Side-chain replacements in a minibinder against pullulanase

This site on a pullulanase from Alteromonadaceae posed a problem of mixed chemistry. Its loops and strands carried aromatic rings among acidic and basic side chains, so a binder had to cover nonpolar surface while leaving the nearby charges with water or a partner. The binder was an 86-residue protein with three helices. All complexes were modelled, and the binding outcomes were computed from them rather than measured.

Target sequence: MKLRAFLATCLTTTLLLAGCASQPTQVPEEDRSEYLYLRGSFTWFDAEDDYKVEKVAGQLYKTTVELVADGQAYEFKFADESWSRGRNCGYANKNQDEVVEIGNKVKANCGAKFEFFRFTPKESGKYDFFIDYGQSEQSPSIWISAYQPDLIDKVVDPIKNNMPDL

Starting binder: GESEAERRLRDHREARAAQRRFRDALVALMALRDEKERGDLGNEEERRRIKEEEKRTLEYLRDYLRRKGSKRPEPYADSVALYNSL

Folding the sequences together gives this model.
């Protein structure tokens, strides 16, 4: 069927891009979306329900945050409500992991105490904050991606080029 | 006069500065509690000073959360657990 061919093509492309993320351990581990929050400047470091991580796939989790690009860093961690040992994830190495830049992954230390990550957005908008325990439960990977720029402000609007009749 | 966009930017920058001051006070509180628990202090006068600084820092954090309209006026509802996670 033609519909299944299109789905297979999209799935194949996705699998190629996420090949290492598809590695095997389907062992029923913790579901960290039950307790883990993105906690930072934008929540006044509180555990707010809107900033609870959601499970993306396997042991990859994310939270989406709207940020304003004002030239200043936002500080953040991933932690549970209680800042529990093993669930209080800050930067692993100050020189390598404290400053998060788009396109780079850094390492967390989930026994952190004072080690807040820093991120300075270059543009205002929504950002996905990822944490991935797939390689290590004690030192997961952290990265940030731009979610989407506001379509009104930043992209050619396809509807504008093909305006329907009034 | 100040445009509405300029006012929004100024208000945002002030809020961000307040968030950083709050974060600094939070870290200071954590450090005070860590120092108190380790018992590094050799006399009662120093222990009393640390406890008073802790109290003042907590009051500052509570006031700040109340002024911003937080539903959780305790800056560290989990502060004991955070200390224990050290």
């Amino acid at each position: 069927m033609k519909l299944r061919a299109f789905l297979a093509t999209c799935l194949t492309t996705t699998l190629l891009l996420a090949g290492c993320a598809s590695q095997p351990t389907q062992v029923p581990e913790e579901d960290r979306s039950e307790y883990l929050y993105l906690r930072g400047s934008f929540t006044w470091f509180d555990a707010e329900d809107d900033y609870k991580v959601e499970k993306v796939a396997g042991q990859l989790y994310k939270t989406t945050v709207e940020l304003v690009a004002d030239g200043q860093a936002y500080e953040f961690k991933f932690a549970d409500e209680s800042w529990s040992r093993g669930r209080n994830c800050g930067y692993a190495n100050k020189n390598q992991d404290e400053v998060v830049e788009i396109g780079n992954k850094v390492k967390a230390n989930c026994g952190a105490k004072f080690e807040f990550f820093r991120f300075t957005p270059k543009e205002s908008g929504k950002y996905d904050f990822f944490i991935d325990y797939g390689q290590s439960e004690q030192s997961p990977s952290i990265w940030i991606s731009a979610y989407q720029p506001d379509l009104i402000d930043k992209v050619v609007d396809p509807i504008k080029n093909n305006m329907p009749d009034l | 006069g100040e445009s509405e966009a300029e006012r929004r930017l100024r208000d945002h920058r002030e809020a961000r500065a307040a968030q950083r001051r709050f974060r600094d006070a939070l870290v200071a509180l954590m450090a005070l509690r860590d120092e108190k628990e380790r018992g590094d202090l050799g006399n009662e006068e120093e222990r009393r000073r640390i406890k008073e600084e802790e109290k003042r820092t907590l009051e500052y954090l509570r006031d700040y959360l109340r002024r911003k309209g937080s539903k959780r006026p305790e800056p560290y509802a989990d502060s004991v657990a955070l200390y224990n996670s050290l």

The binder's first helix made most of the starting interface, running from target Val68 and Asp70 past Trp44 and Phe45 to Lys113 and Phe114. Each mutant was made from and compared with the reference, meaning the best design up to that point.

Swapping in R13L+F22A gave a stronger predicted binder. Both positions lay in the first helix, where residue 13 only grazed the target before and after. Binder Phe22 had rested against target Trp44 and Phe45, whereas Ala22 reached only Trp44. The pose shifted, bringing binder Leu26 onto target Trp83 and Phe116, and binder Met30 onto target Trp83. Removing the ring may have let the helix settle against these aromatics, although neither replacement was tested alone. Both were carried forward.

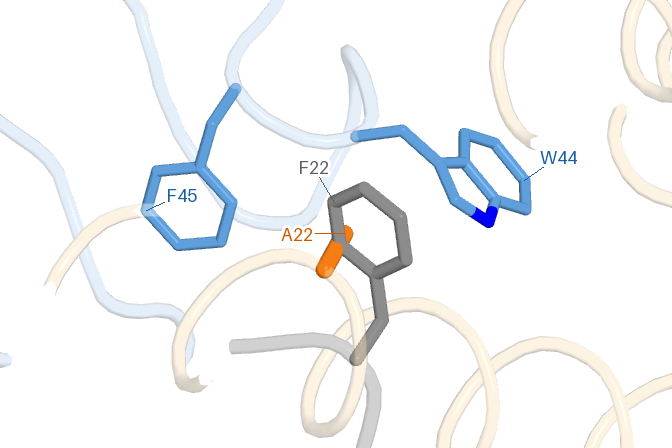
F22A beside target Trp44 and Phe45, with the old side chain in gray, the new one in orange and target residues in blue. Only one of the repeated predictions is pictured each time, with dashes for its possible hydrogen bonds; the text goes by what most predictions agree on, which may be fewer bonds.

The L26D mutant was expected to bind far more weakly than the reference. Binder Leu26, in the first helix, had sat among target Phe45, Trp83 and Phe116. With aspartate there, the binder could not be placed reliably. A likely reason was the cost of taking a carboxylate out of water and setting it among rings that offered no countercharge. Leucine stayed.

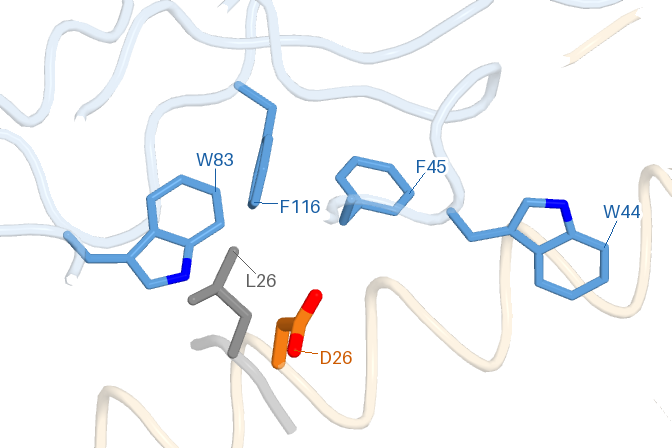
L26D with target Trp44, Phe45, Trp83 and Phe116.

For A18M, predicted affinity was greatly improved over the reference. In the first helix, binder Ala18 had scarcely reached target Trp44, but methionine lay against it, and the longer, flexible chain probably covered more of the indole. As the pose adjusted, binder Arg72 also met that ring while Ala22 left it, and the backbone of binder Tyr76 gained a hydrogen bond to target Asp46. This mutant became the reference.

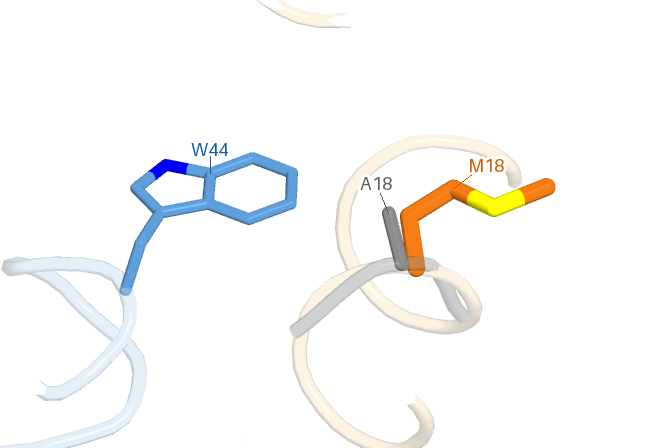
A18M next to target Trp44.

The computed verdict on H12W was much worse binding. Near the start of the first helix, tryptophan kept the histidine's contacts with target Val68 and Asp70, including the hydrogen bond to Asp70. However, the binder moved, and its Met18, Tyr64 and Tyr76 all came away from target Trp44. Accommodating the larger ring seemed to have cost packing elsewhere. Histidine was retained.

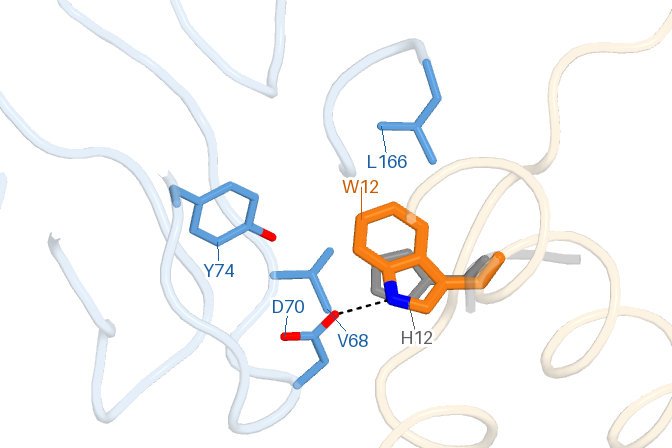
H12W with target Val68, Asp70, Tyr74 and Leu166.

The binder was next changed by A15G+Y64F, and a large predicted impairment followed. Binder Ala15 in the first helix had leaned on target Trp44, which glycine hardly touched. In the second helix, Phe64 met that ring as tyrosine had. The altered pose lost the hydrogen bond from binder Tyr76 to target Asp46 and a salt bridge from binder Asp78 to target Arg39. Glycine's missing methyl and poor helix propensity were plausible causes, but the lost tyrosine hydroxyl could not be excluded. Neither replacement was kept.

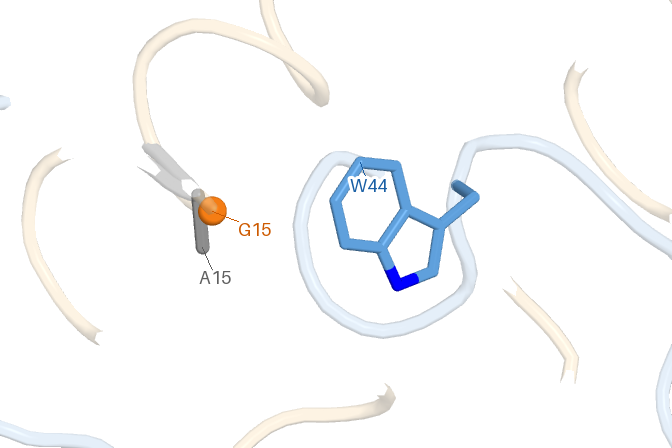
A15G beside target Trp44.

In the R16L+R33E mutant, the modelled hold on the target was far weaker. Binder Arg16 had formed a salt bridge with target Asp70, hydrogen-bonded to the backbone of Gln72 and Ala73, and lain against Tyr74. Further along the first helix, binder Arg33 had bonded to the backbone of target Ser82 and Trp83. No dependable pose emerged, perhaps because neither new side chain could donate those bonds. Their separate effects were unresolved, and both arginines stayed.

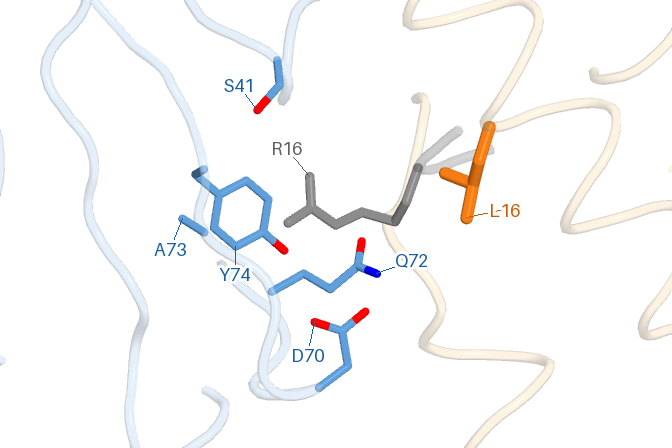
R16L with target Ser41, Asp70, Gln72, Ala73 and Tyr74.

Introducing R72L left a weaker predicted binder. Binder Arg72, in the loop after the second helix, had touched target Trp44 and formed a salt bridge with Glu48. Leucine merely lay against Glu48, which suggested that this carboxylate was better served by a positive partner. The reference stood.

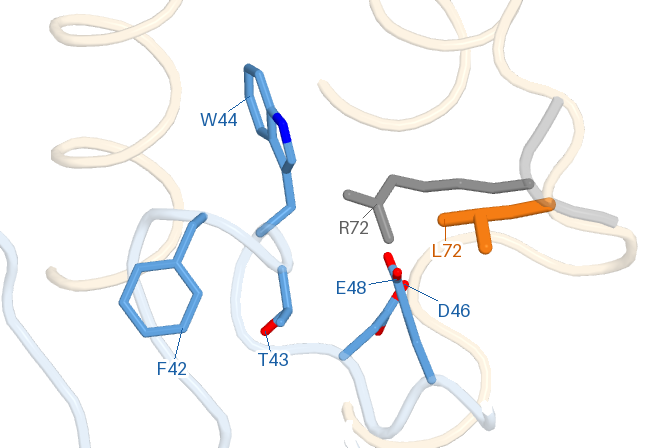
R72L near target Trp44, Asp46 and Glu48.

A22I+P75R was expected to bind much less tightly than the reference. Isoleucine turned a marginal first-helix contact into packing against target Trp44. In the binder's loop, Pro75 had skimmed target Asp46, whereas Arg75 lay against target Glu48. These added contacts did not explain the loss. Crowding at position 22 or a looser loop without proline was possible, and the pair was dropped.

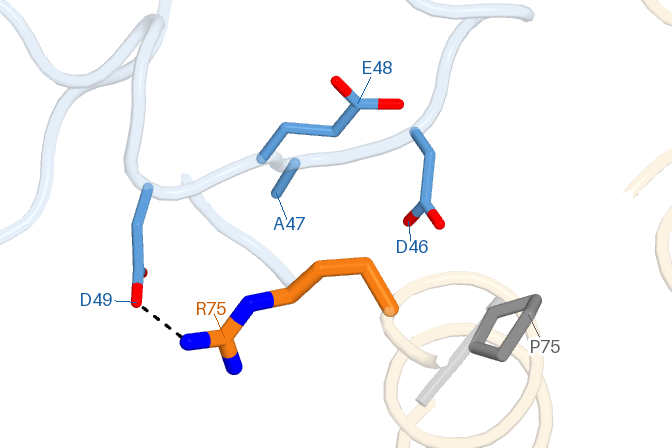
P75R near target Asp46, Ala47, Glu48 and Asp49, with the old binder laid onto the new pose.

With H12L+Q19S, computed affinity was sharply diminished. In the first helix, binder His12 had hydrogen-bonded to target Asp70, while binder Gln19 had bonded to the backbone of target Ser41 and nestled against Trp44. The mutant's placement was too uncertain to assign contacts. Leucine had no polar group and serine was probably too short, so either could have been responsible. Neither was adopted.

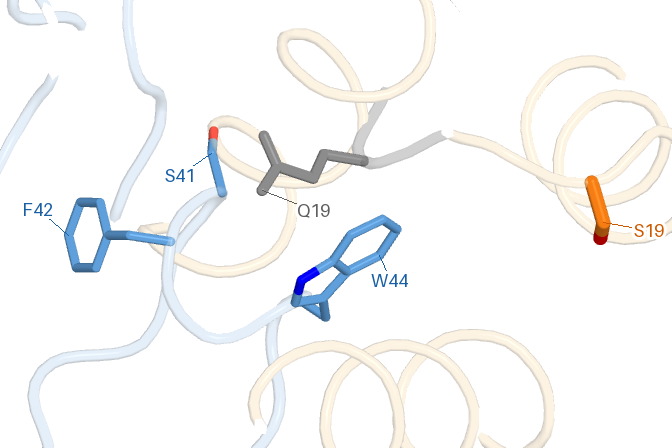
Q19S near target Ser41, Phe42 and Trp44, with the mutant laid onto the earlier design's pose.

The prediction for H12K+L26I was greatly worsened binding. No trustworthy pose showed what became of the contacts of binder His12 with target Val68 and Asp70, or of binder Leu26 with target Phe45 and Trp83. Lysine could in principle pair with aspartate, and isoleucine was still hydrophobic, so shape may have mattered at one or both first-helix positions. The reference was unchanged.

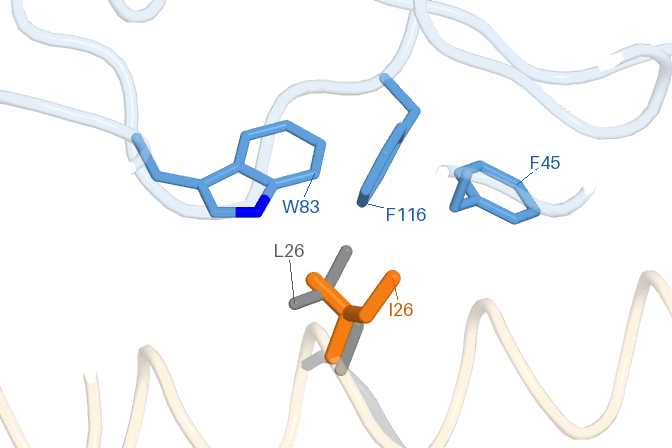
L26I among target Phe45, Trp83 and Phe116.

The binder's loop was changed by R72K, with essentially no net effect on predicted binding. Lysine gave up the arginine's contact with target Trp44, but kept the salt bridge to Glu48 and added one to Asp46. Set beside the leucine result, this pointed to positive charge as the useful feature. Arginine remained in the reference.

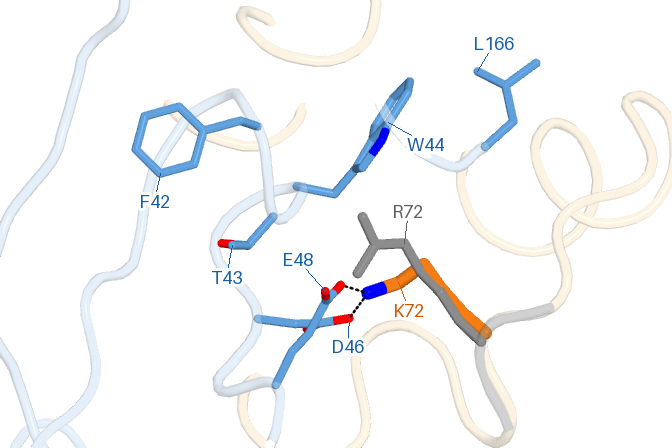
R72K with target Trp44, Asp46, Glu48 and Leu166.

In the Y76L mutant, the binder's predicted hold was stronger. Leucine preserved this loop position's contact with target Trp44 and its backbone hydrogen bond to Asp46. The backbones of binder Ala77 and Asp78 now also bonded to target Asp46, and binder Ser70 bonded to the backbone of target Leu166, although a salt bridge from binder Glu37 to target Arg85 was lost. The smaller side chain may have let the start of the third helix approach the carboxylate. Y76L joined the reference.

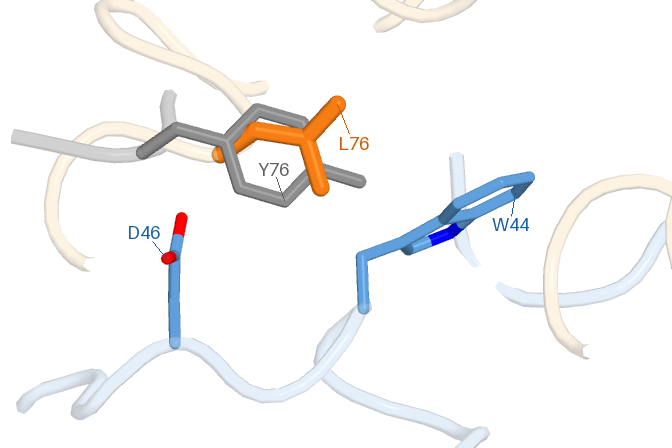
Y76L beside target Trp44 and Asp46.

Swapping R72K into this new reference left predicted binding about the same. Binder Arg72 had by now acquired hydrogen bonds to the backbone of target Phe42, Asp165 and Leu166. Lysine kept only the contact and salt bridge with target Glu48, again suggesting that charge mattered more than the extra bonds. The replacement was not carried forward.

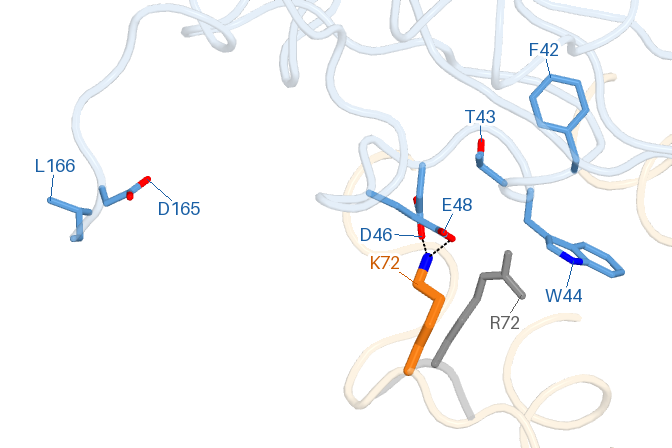
R72K with target Phe42, Trp44, Glu48, Asp165 and Leu166.

The R33Y mutant was expected to bind far more weakly than the reference. The hydrogen bonds from binder Arg33 to the backbone of target Ser82 and Trp83 disappeared, and tyrosine found no lasting partner. The pose shifted, with binder Asp34 losing its packing against target Lys113 and binder Leu65 leaving target Trp44. Arginine appeared to anchor this end of the first helix, and it stayed.

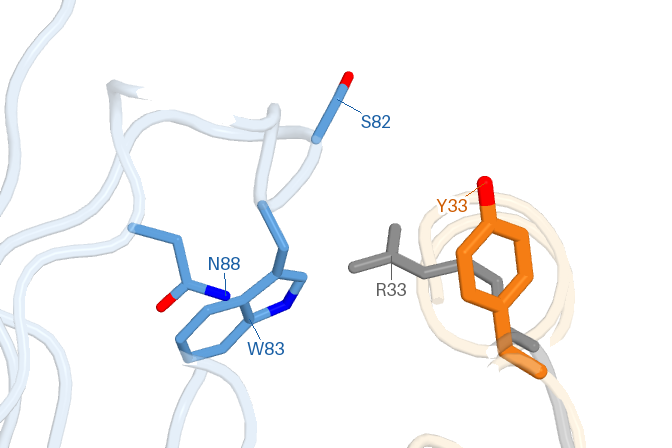
R33Y near target Ser82, Trp83 and Asn88.

For A22L+K68A, modelled affinity was much diminished. Both original residues had made only glancing contacts. Binder Leu22 now pressed on target Trp44 and Phe45, and binder Ala68 in the second helix also met Trp44. In the shifted pose, however, binder Leu76 left that ring, and binder Ser70 and Arg72 lost bonds to the backbone of target Leu166 and Phe42, respectively. Bulk at position 22 may have displaced the binder, consistent with the phenylalanine and isoleucine results, but K68A could have contributed. Both were discarded.

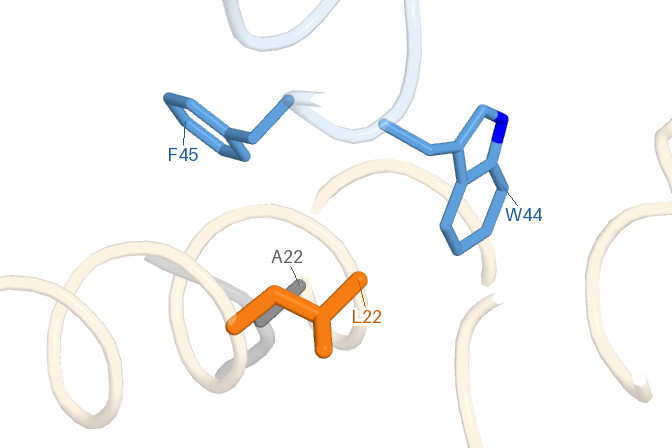
A22L beside target Trp44 and Phe45.

The computed verdict on Q19M was far poorer binding. Methionine lay against target Ser41 and Trp44 as binder Gln19 had, but could not donate the hydrogen bond to the Ser41 backbone. Binder Ser70 and Arg72 also lost bonds to the target backbone. Since the two side chains were similar in size, the amide probably helped fix the first helix in place. Glutamine was kept.

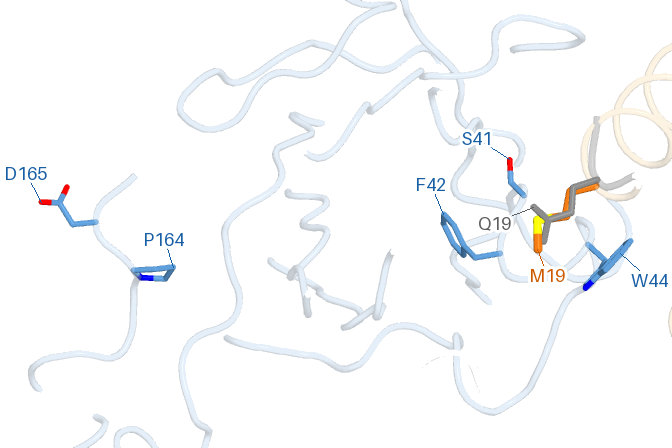
Q19M with target Ser41, Phe42, Trp44, Pro164 and Asp165.

The best design overall was R13L+A18M+F22A+Y76L, with a confidently modelled interface and far better predicted binding than the start.

Final binder: GESEAERRLRDHLEARAMQRRARDALVALMALRDEKERGDLGNEEERRRIKEEEKRTLEYLRDYLRRKGSKRPEPLADSVALYNSL

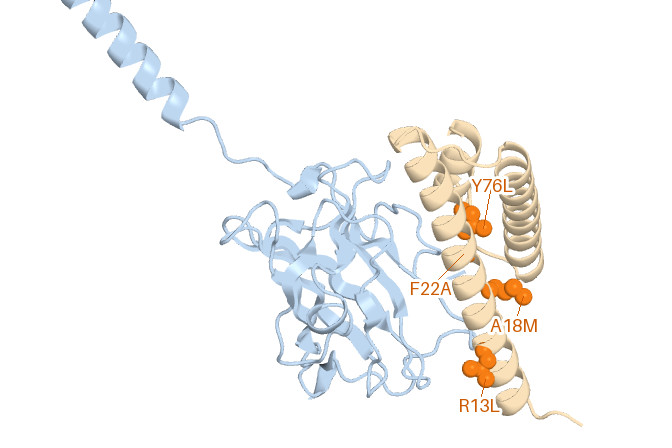
The final complex, with the target in pale blue, the binder in pale orange and side chains that differ from the start as orange spheres.

The predictions favored a fitted nonpolar cover for target Trp44, with methionine at binder position 18 and leucine at 76, plus backbone hydrogen bonds from binder residues 76 to 78 to target Asp46. They also favored leucine at 26 against target Phe45 and Trp83. The preferred polar anchors on the binder were histidine at 12 for target Asp70, glutamine at 19 and arginine at 33 for the target backbone, and either arginine or lysine at 72 for target Glu48. Support for binder Ala15, Arg16 and a small residue at 22 came only from paired replacements. The predictions disfavored a carboxylate among the aromatic rings, the removal of polar anchors, and extra bulk at 12 and probably 22, where local contacts could look sound while the binder lost its fit elsewhere.